The target is a response regulator from Rhodobacterales, possibly one domain of it, with the sequence: MKRSNTVLIIEEDASIRFMMREIARALDIKVETAGSSGEGLSWLRARPWHFAMLILNLDIRQSGDDDTVERIRDDQQAGVREIPIIGMMEKCQGPDSTAFTQLRVDSCLRKPVTPAELLALTDRYTSPLATSEP

The starting design is a 73-residue minibinder: MIEEIVKEIIKEAKGSKKSLAEVAIDILKKYGIKISEEKKETLKKFPAEEVERALEYFKYFDEEFLKKFLKAQ

Predicted starting complex, target first:
């Protein structure tokens, strides 16, 4: 049983959302982009098996009160709980970033996500197009 | 090469009455980079600071992808 091939992106910056959406379009990757965690969570909860993976901006408040990943991983719906989560951060590899290391994400990428990286993620987390065209 | 084009766009826009988006379109065209009409119209709708962020993102593209990206509708 597989998820749909649509990627969910949560990113507050409108220009970055536009860029990621247009990069995806040029790569023939289906995406839906949310401008807030609340909006993205609402979409994920409404259609828990619609998204192949979530790309989430993790540059959040240092207090750790932004609990989007925790809310997802604790959701009652399996399609929400088990979604692959890819974090985006300005500083992706920092052993001193204890807030990041405690998050339950599947992978992390340094911002910005490049076209090559987006393509590699979709190769890993979406169905290969084994369904040939008619 | 893309970084140099982006630097030129930003520099030219400082001395221009045209918007950053319009300067970007003109200079990209100067370098033979085709831009779809849809992309031109979208770029013109963004505030200057958002256009600048998009230009900075281009620095992470290879040239072949940038051309495909800007040409695509």
């Amino acid at each position: 049983m597989k998820r749909s091939n649509t990627v969910l992106i949560i990113e507050e910056d409108a220009s970055i959302r536009f860029m990621m959406r247009e990069i995806a379009r040029a790569l023939d990757i289906k995406v839906e982009t949310a401008g807030s965690s609340g909006e993205g969570l609402s979409w994920l909860r409404a259609r828990p098996w619609h998204f192949a993976m979530l790309i989430l901006n993790l540059d959040i408040r240092q207090s750790g009160d932004d609990d989007t990943v925790e809310r997802i991983r604790d959701d009652q719906q399996a399609g929400v709980r088990e979604i692959p989560i890819i974090g985006m951060m300005e500083k992706c590899q920092g052993p001193d970033s204890t807030a990041f290391t405690q998050l339950r994400v599947d992978s992390c990428l340094r911002k910005p996500v490049t076209p090559a990286e987006l393509l590699a993620l979709t190769d890993r987390y979406t169905s290969p197009l084994a369904t040939s065209e008619p | 090469m893309i970084e140099e084009i982006v630097k030129e766009i930003i520099k030219e826009a400082k001395g221009s009455k045209k918007s950053l988006a319009e300067v970007a379109i003109d200079i990209l065209k100067k370098y033979g980079i085709k831009i779809s009409e849809e992309k031109k119209e979208t770029l013109k709708k963004f505030p200057a600071e958002e256009v600048e962020r998009a230009l900075e993102y281009f620095k992470y593209f290879d040239e072949e992808f940038l051309k495909k990206f800007l040409k695509a509708q």

The site centers on a target helix that presents the nonpolar side chains of I16, F18, M19, I23, A26 and L27, next to the stretch from P112 to P115. Target residues D13, S15, E22 and R25 add polar and charged groups. All structures and binding effects described here are computed, not measured, and may be mistaken. Mutations are always in the binder, and each mutant is made from and compared with the working design, the best so far.

Q73L changes the binder's C-terminal residue, whose backbone hydrogen-bonds to target R25. The mutant scores below the starting design. L73 rests against target E22, and the binder gains contacts with target A14 and F18, but its Y57 loses a hydrogen bond to the backbone of target V113. That bond may be worth more than the added packing.

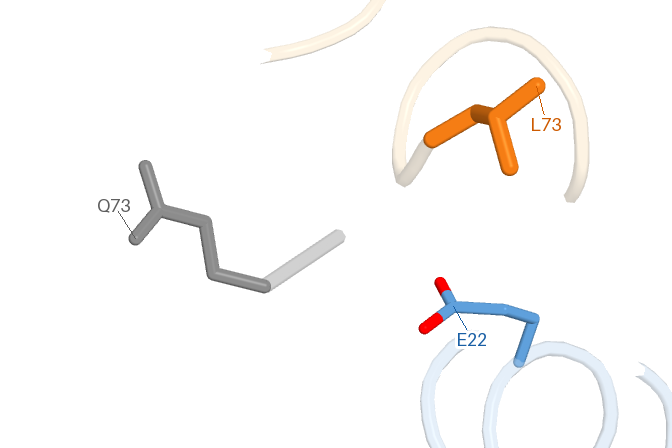
Q73L beside target E22, with the old binder laid onto the new pose; the old side chain is gray, the new one orange and the target's residues blue. Each close-up shows one of several predicted models, with close polar atoms joined by dashes; a bond that most other predictions lack is treated as absent in the text.

F46V+Y60L replaces two aromatic residues, F46 against target F18 and Y60 against target P112 and T114. Predicted binding is weaker. L60 keeps both partners, whereas V46 makes no lasting contact, and the salt bridge from binder K39 to target E22 disappears. New hydrogen bonds at the binder's C-terminus apparently cannot offset the loosening around F18 and E22.

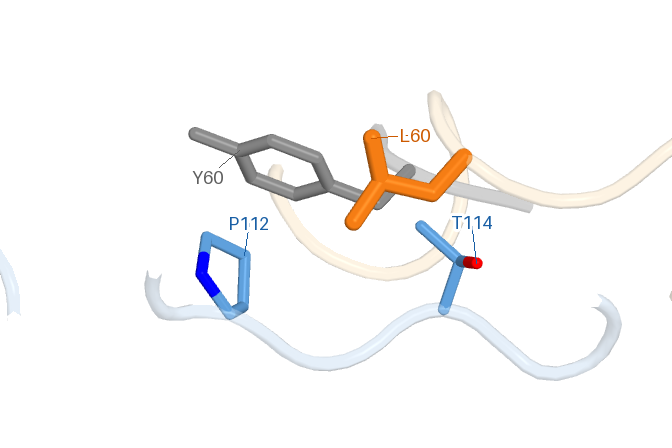
Y60L with target P112 and T114.

K39L+F69L alters the lysine paired with target E22 and a ring lying on target M19, E22 and I23. The predicted loss is large. The mutant cannot be placed reliably on the target, so its contacts are unknown. Removal of the charge, the ring or both could be responsible.

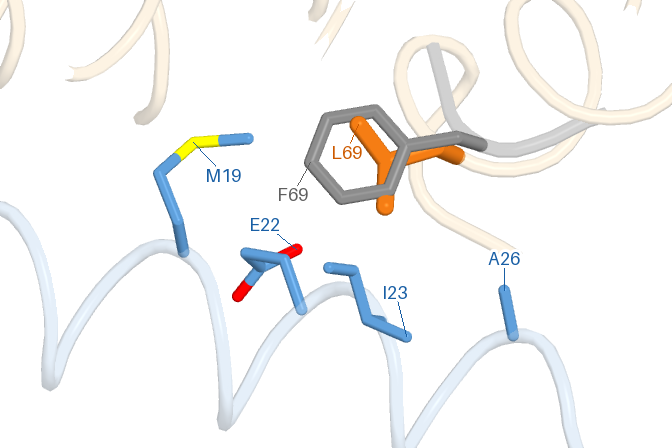
F69L among target M19, E22, I23 and A26.

F61Q+F65W acts on neighboring phenylalanines: F61 touches target M19, I23 and P115, and F65 touches target I23, A26, L27 and P115. This mutant is a far poorer predicted binder, with no well-defined binding mode. Glutamine brings a polar amide to a nonpolar patch and tryptophan may crowd it, but the two effects cannot be separated.

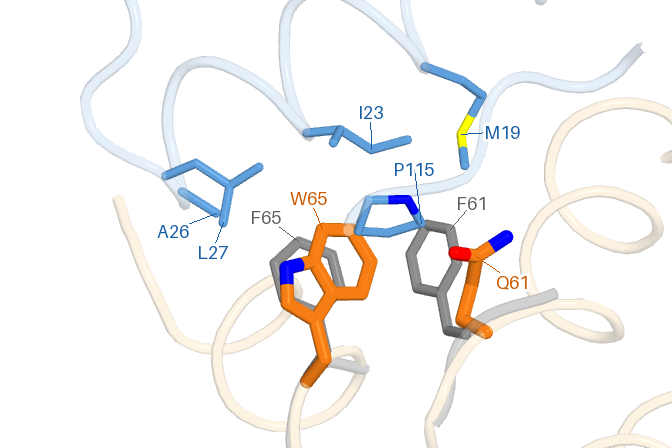
F61Q+F65W laid onto the earlier design's pose, with target M19, I23, A26, L27 and P115.

F65T changes only the ring that spans target I23, A26, L27 and P115. It is predicted to be severely damaging, and no dependable complex emerges. A short, partly polar threonine probably cannot cover this patch, which suggests that F65 is an anchor.

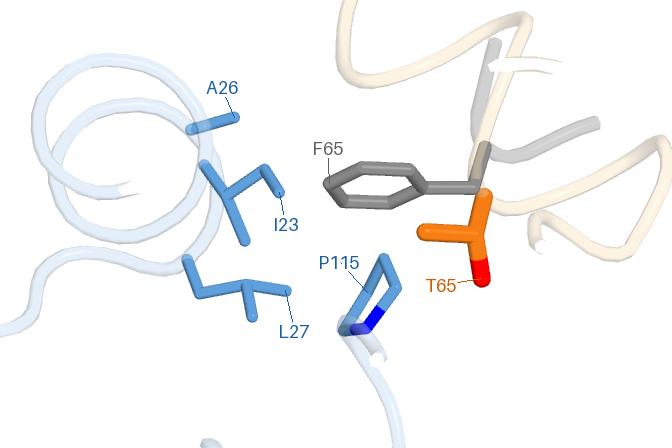
F65T facing target I23, A26, L27 and P115.

F46I+F65W exchanges the ring on target F18 for a branched side chain and enlarges the ring beside target L27 and P115. The mutant scores far below the working design, and its placement is uncertain. Both mutants carrying W65 fare badly, consistent with limited room there, although neither tests tryptophan alone.

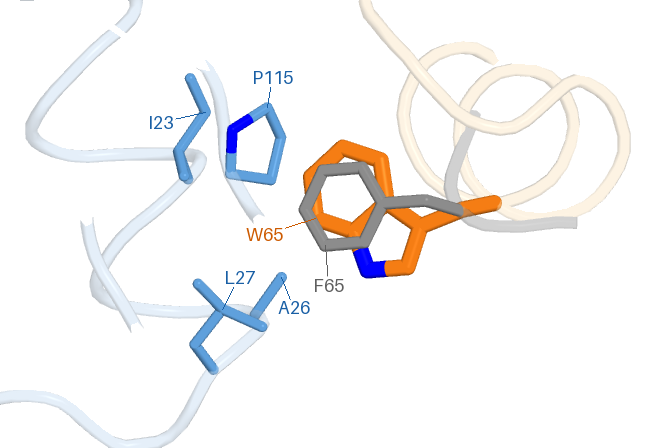
F65W with target I23, A26, L27 and P115.

A54Q+F65L lengthens a small residue touching target M19 and puts leucine in place of the ring on target I23, A26, L27 and P115. The result is a predicted loss. Q54 hydrogen-bonds to target S15 and lies against F18 and M19, while L65 reaches only L27 and P115. Reduced coverage at position 65 plausibly outweighs anything gained at 54.

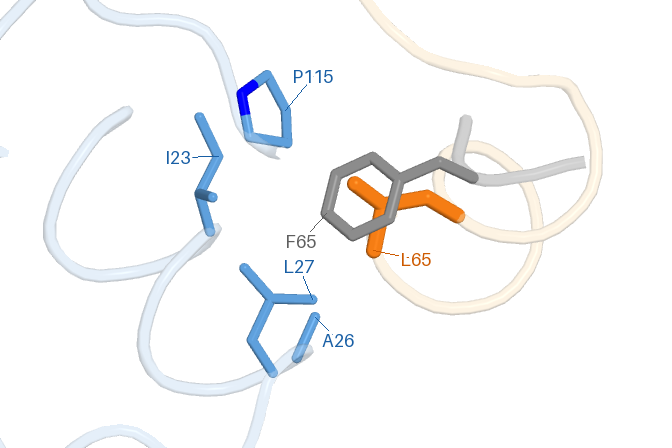
F65L beside target I23, A26, L27 and P115.

E38Y replaces a glutamate that only grazes target R25. Predicted binding is stronger, and the mutant becomes the working design. Y38 settles against target F18, which binder K39 now touches as well. The likely benefit is that a nearly idle position helps to bury an aromatic side chain of the target.

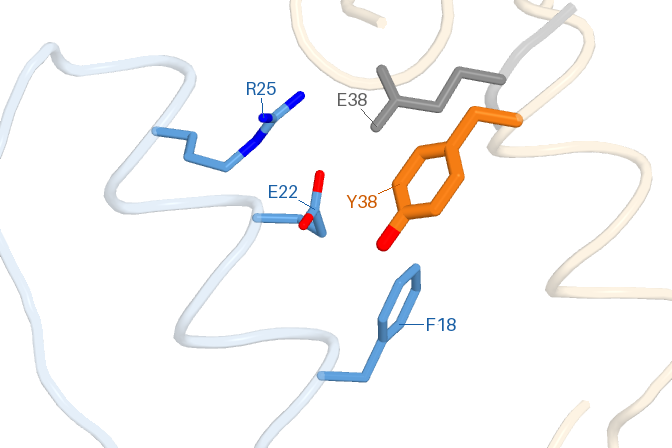
E38Y with target F18, E22 and R25.

E50Q+F58Y makes two conservative substitutions, at a glutamate touching target S15 and a phenylalanine touching target M19. Together they bring a large predicted loss. No reliable arrangement of the complex is available to explain it. The new hydroxyl may be hard to accommodate beside M19, or the charge of E50 may matter.

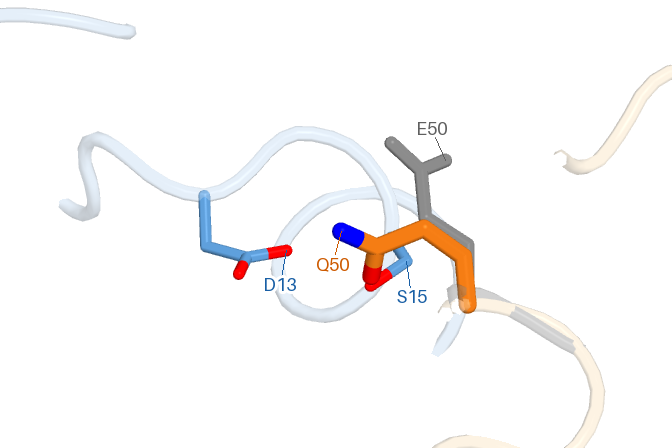
E50Q laid onto the earlier design's pose, near target D13 and S15.

In K39A+Y57L, the original lysine contacts target F18 and pairs with E22, while the tyrosine lies among target I16, M19, I23, P112 and V113 and hydrogen-bonds to the V113 backbone. Predicted binding is much weaker, and the binder's position is unresolved. Neither new side chain can form a salt bridge or hydrogen bond, so the mutant probably gives up two interactions that orient the binder.

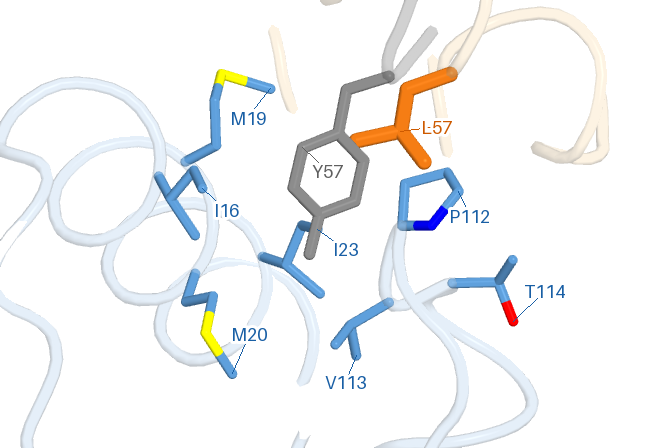
Y57L among target I16, M19, M20, I23, P112, V113 and T114.

Y38F removes just the hydroxyl from the tyrosine on target F18. The mutant scores far below the working design. F38 has no persistent partner, and binder Y57 and K68 lose their hydrogen bonds to the target backbone at V113 and A26, despite some new packing elsewhere. The hydroxyl may help to seat the whole binder, though the contacts at this stage do not show how.

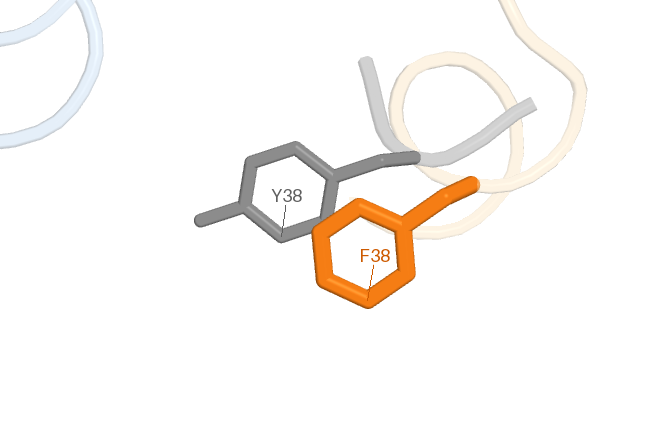
Y38F with the old binder laid onto the new pose; no target residue is near enough to be drawn.

Y57G deletes the side chain that bridges target I16, M19 and I23 to P112 and V113. The mutation is predicted to be highly damaging. Glycine holds no stable contact with the target, so both the packing and the hydrogen bond are gone, and its flexibility may also weaken the binder's helix. This single change points to Y57 as another anchor.

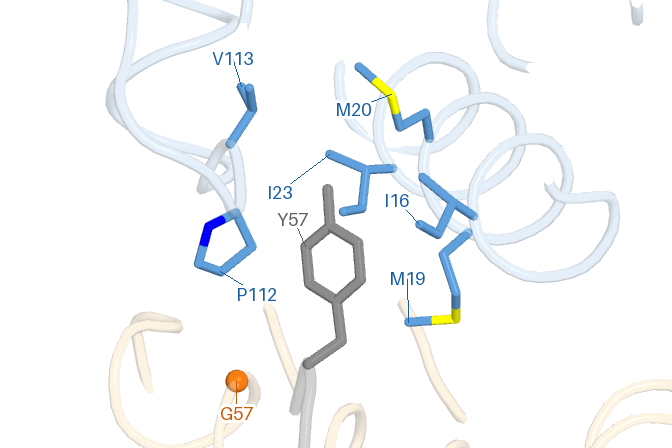
Y57G with target I16, M19, M20, I23, P112 and V113.

Y57R+F69Y puts arginine in place of that same bridging tyrosine and adds a hydroxyl to the ring on target M19, E22 and I23. The mutant is a much poorer predicted binder and has no trustworthy docked structure. Every replacement of Y57 so far accompanies a large loss, so the missing tyrosine is a likely cause, though F69Y may contribute.

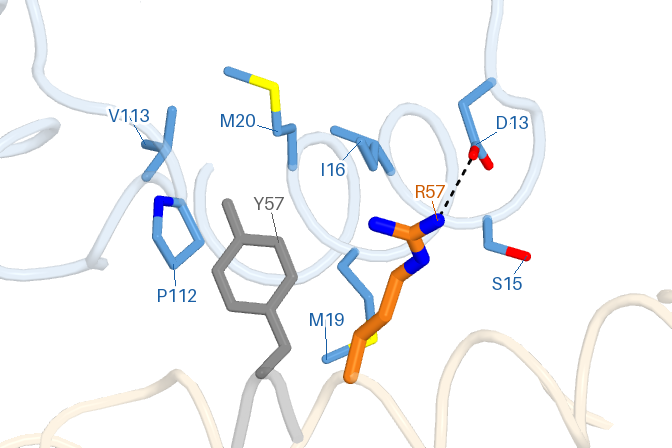
Y57R near target D13, S15, I16, M19, M20, P112 and V113.

F61M+Q73D changes the ring on target I23 and P115 and the terminal residue whose backbone bonds to target R25. It scores below the working design. M61 retains both partners, but D73 only brushes R25, despite their opposite charges. The cost could lie in the lost hydrogen bond or in a flexible methionine fitting less snugly than a ring.

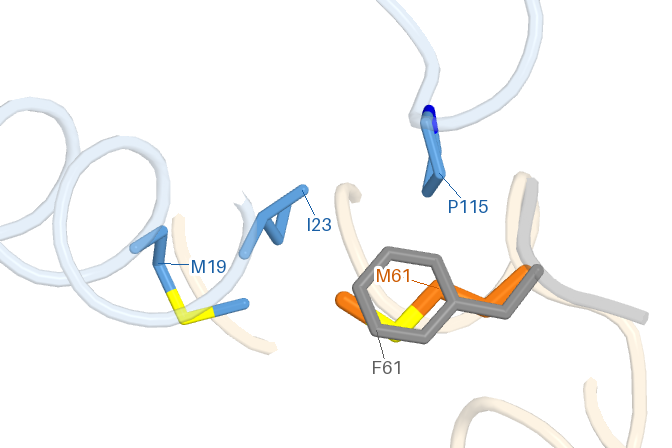
F61M beside target M19, I23 and P115.

A54M+Y60N enlarges the alanine on target M19 and shortens the tyrosine on target P112 and T114. The pair is predicted to be advantageous, and both mutations join E38Y in the working design. M54 extends across target S15, F18 and M19, while N60 keeps only T114. Added nonpolar packing by methionine is a plausible explanation, but neither mutation is tested alone.

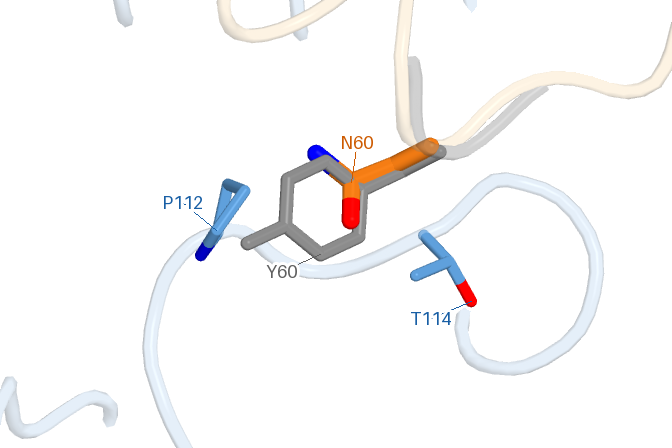
Y60N next to target P112 and T114.

K39A, now on its own, truncates the lysine that lies against target F18 and forms the salt bridge with E22. A large predicted loss follows. A39 no longer engages the target, and other contacts lapse too: binder Y38 with target F18, F46 with target A14, and F65 with target I23. The lysine seems to steady the wider interface, through its charge, its long aliphatic stem or both.

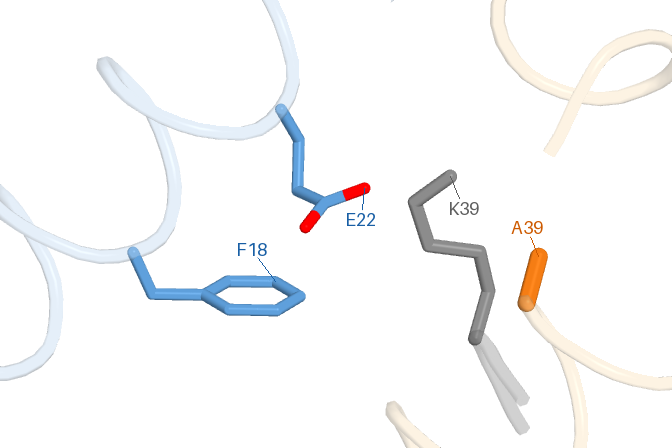
K39A with target F18 and E22.

T42A+R53Y trims a threonine touching target F18 and replaces the arginine that forms a salt bridge with target D13. This mutant is a better predicted binder, and both mutations are carried forward. A42 still touches F18, and Y53 covers target I16. Binder Y57 lets go of I16 and F61 of target M19, while Y38 gains packing and a hydrogen bond with target E22. The new interactions apparently more than repay the lost salt bridge, though the credit cannot be divided between the mutations.

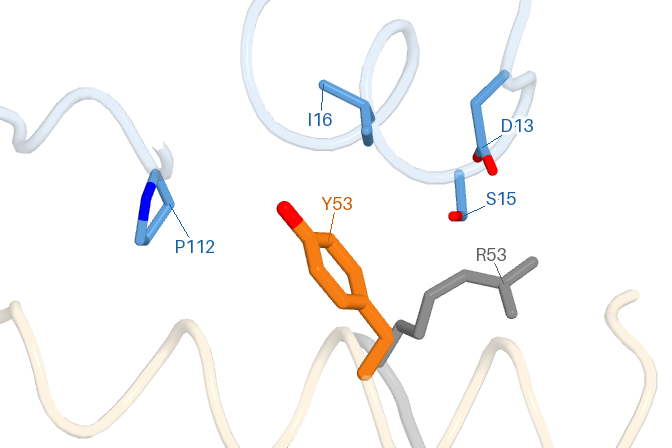
R53Y among target D13, S15, I16 and P112.

M54D+F61R introduces charges in place of the methionine on target S15, F18 and M19 and the phenylalanine on target I23 and P115. Predicted binding is far weaker, with no convincing placement of the binder. Charged groups are costly to strip of water, and these largely nonpolar surfaces probably offer little in return.

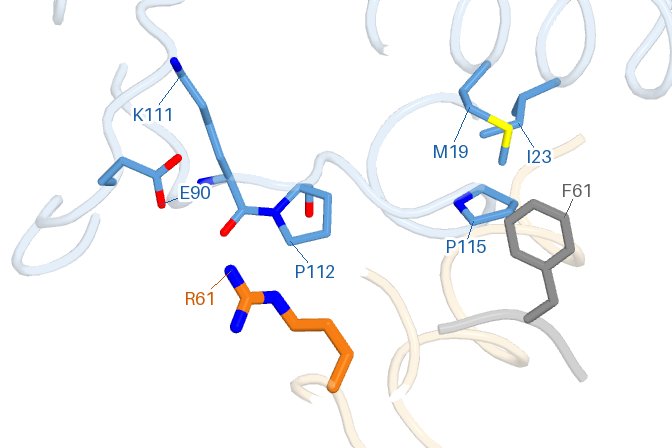
F61R laid onto the earlier design's pose, with target M19, I23, E90, K111, P112 and P115.

Y53M+F61Y replaces the tyrosine on target I16 and adds a hydroxyl to the ring on target I23 and P115. The mutant scores far below the working design. M53 finds no steady partner. Y61 keeps both neighbors, but binder Y57 loses its contacts with target I23 and V113, including the hydrogen bond. Either uncovering I16 or making room for the hydroxyl could have displaced this anchor.

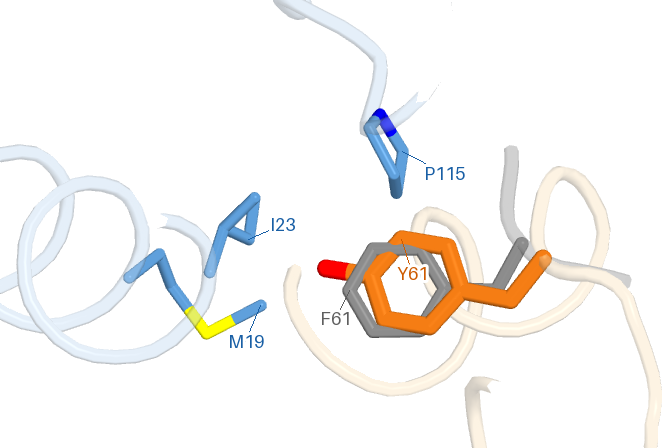
F61Y with target M19, I23 and P115.

The best design overall carries E38Y+T42A+R53Y+A54M+Y60N and is a far better predicted binder than the start, with a confidently modelled interface. Its sequence is: MIEEIVKEIIKEAKGSKKSLAEVAIDILKKYGIKISEYKKEALKKFPAEEVEYMLEYFKNFDEEFLKKFLKAQ

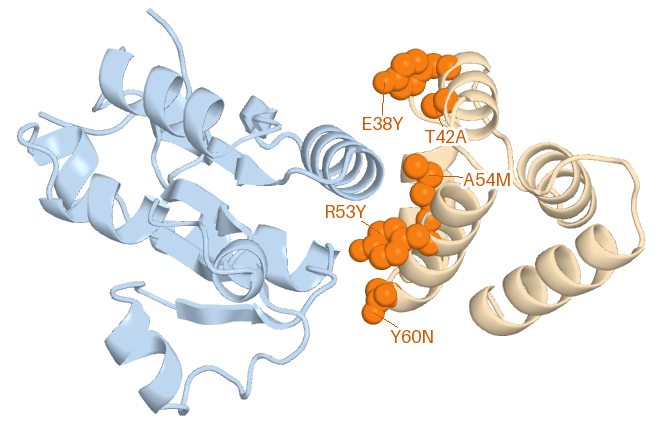
The whole final complex, with the target pale blue, the binder pale orange and the side chains that differ from the start as orange spheres.

The predictions favor a binder that covers the target's nonpolar helix face with aromatic side chains and secures them with a few polar bonds. Single mutations give the firmest support to four binder positions. Tyrosine at 57 spans target M19, I23 and P112 and bonds to the V113 backbone. Phenylalanine at 65 covers target I23, A26, L27 and P115. Lysine at 39 and tyrosine at 38 both lie on target F18 and engage E22, by a salt bridge and a hydrogen bond respectively.

Evidence from paired mutations is less direct. It favors keeping the binder's phenylalanines at 46, 58, 61 and 69, with methionine at 54 over target F18 and M19 and tyrosine at 53 over target I16. Smaller residues are accommodated at 42 and 60. The predictions argue against shrinking the anchors, removing the hydroxyl of Y38, placing tryptophan at 65, or bringing charges or extra hydroxyls into the nonpolar center. They also disfavor changes that add peripheral contacts while costing Y57 its hydrogen bond to the target backbone.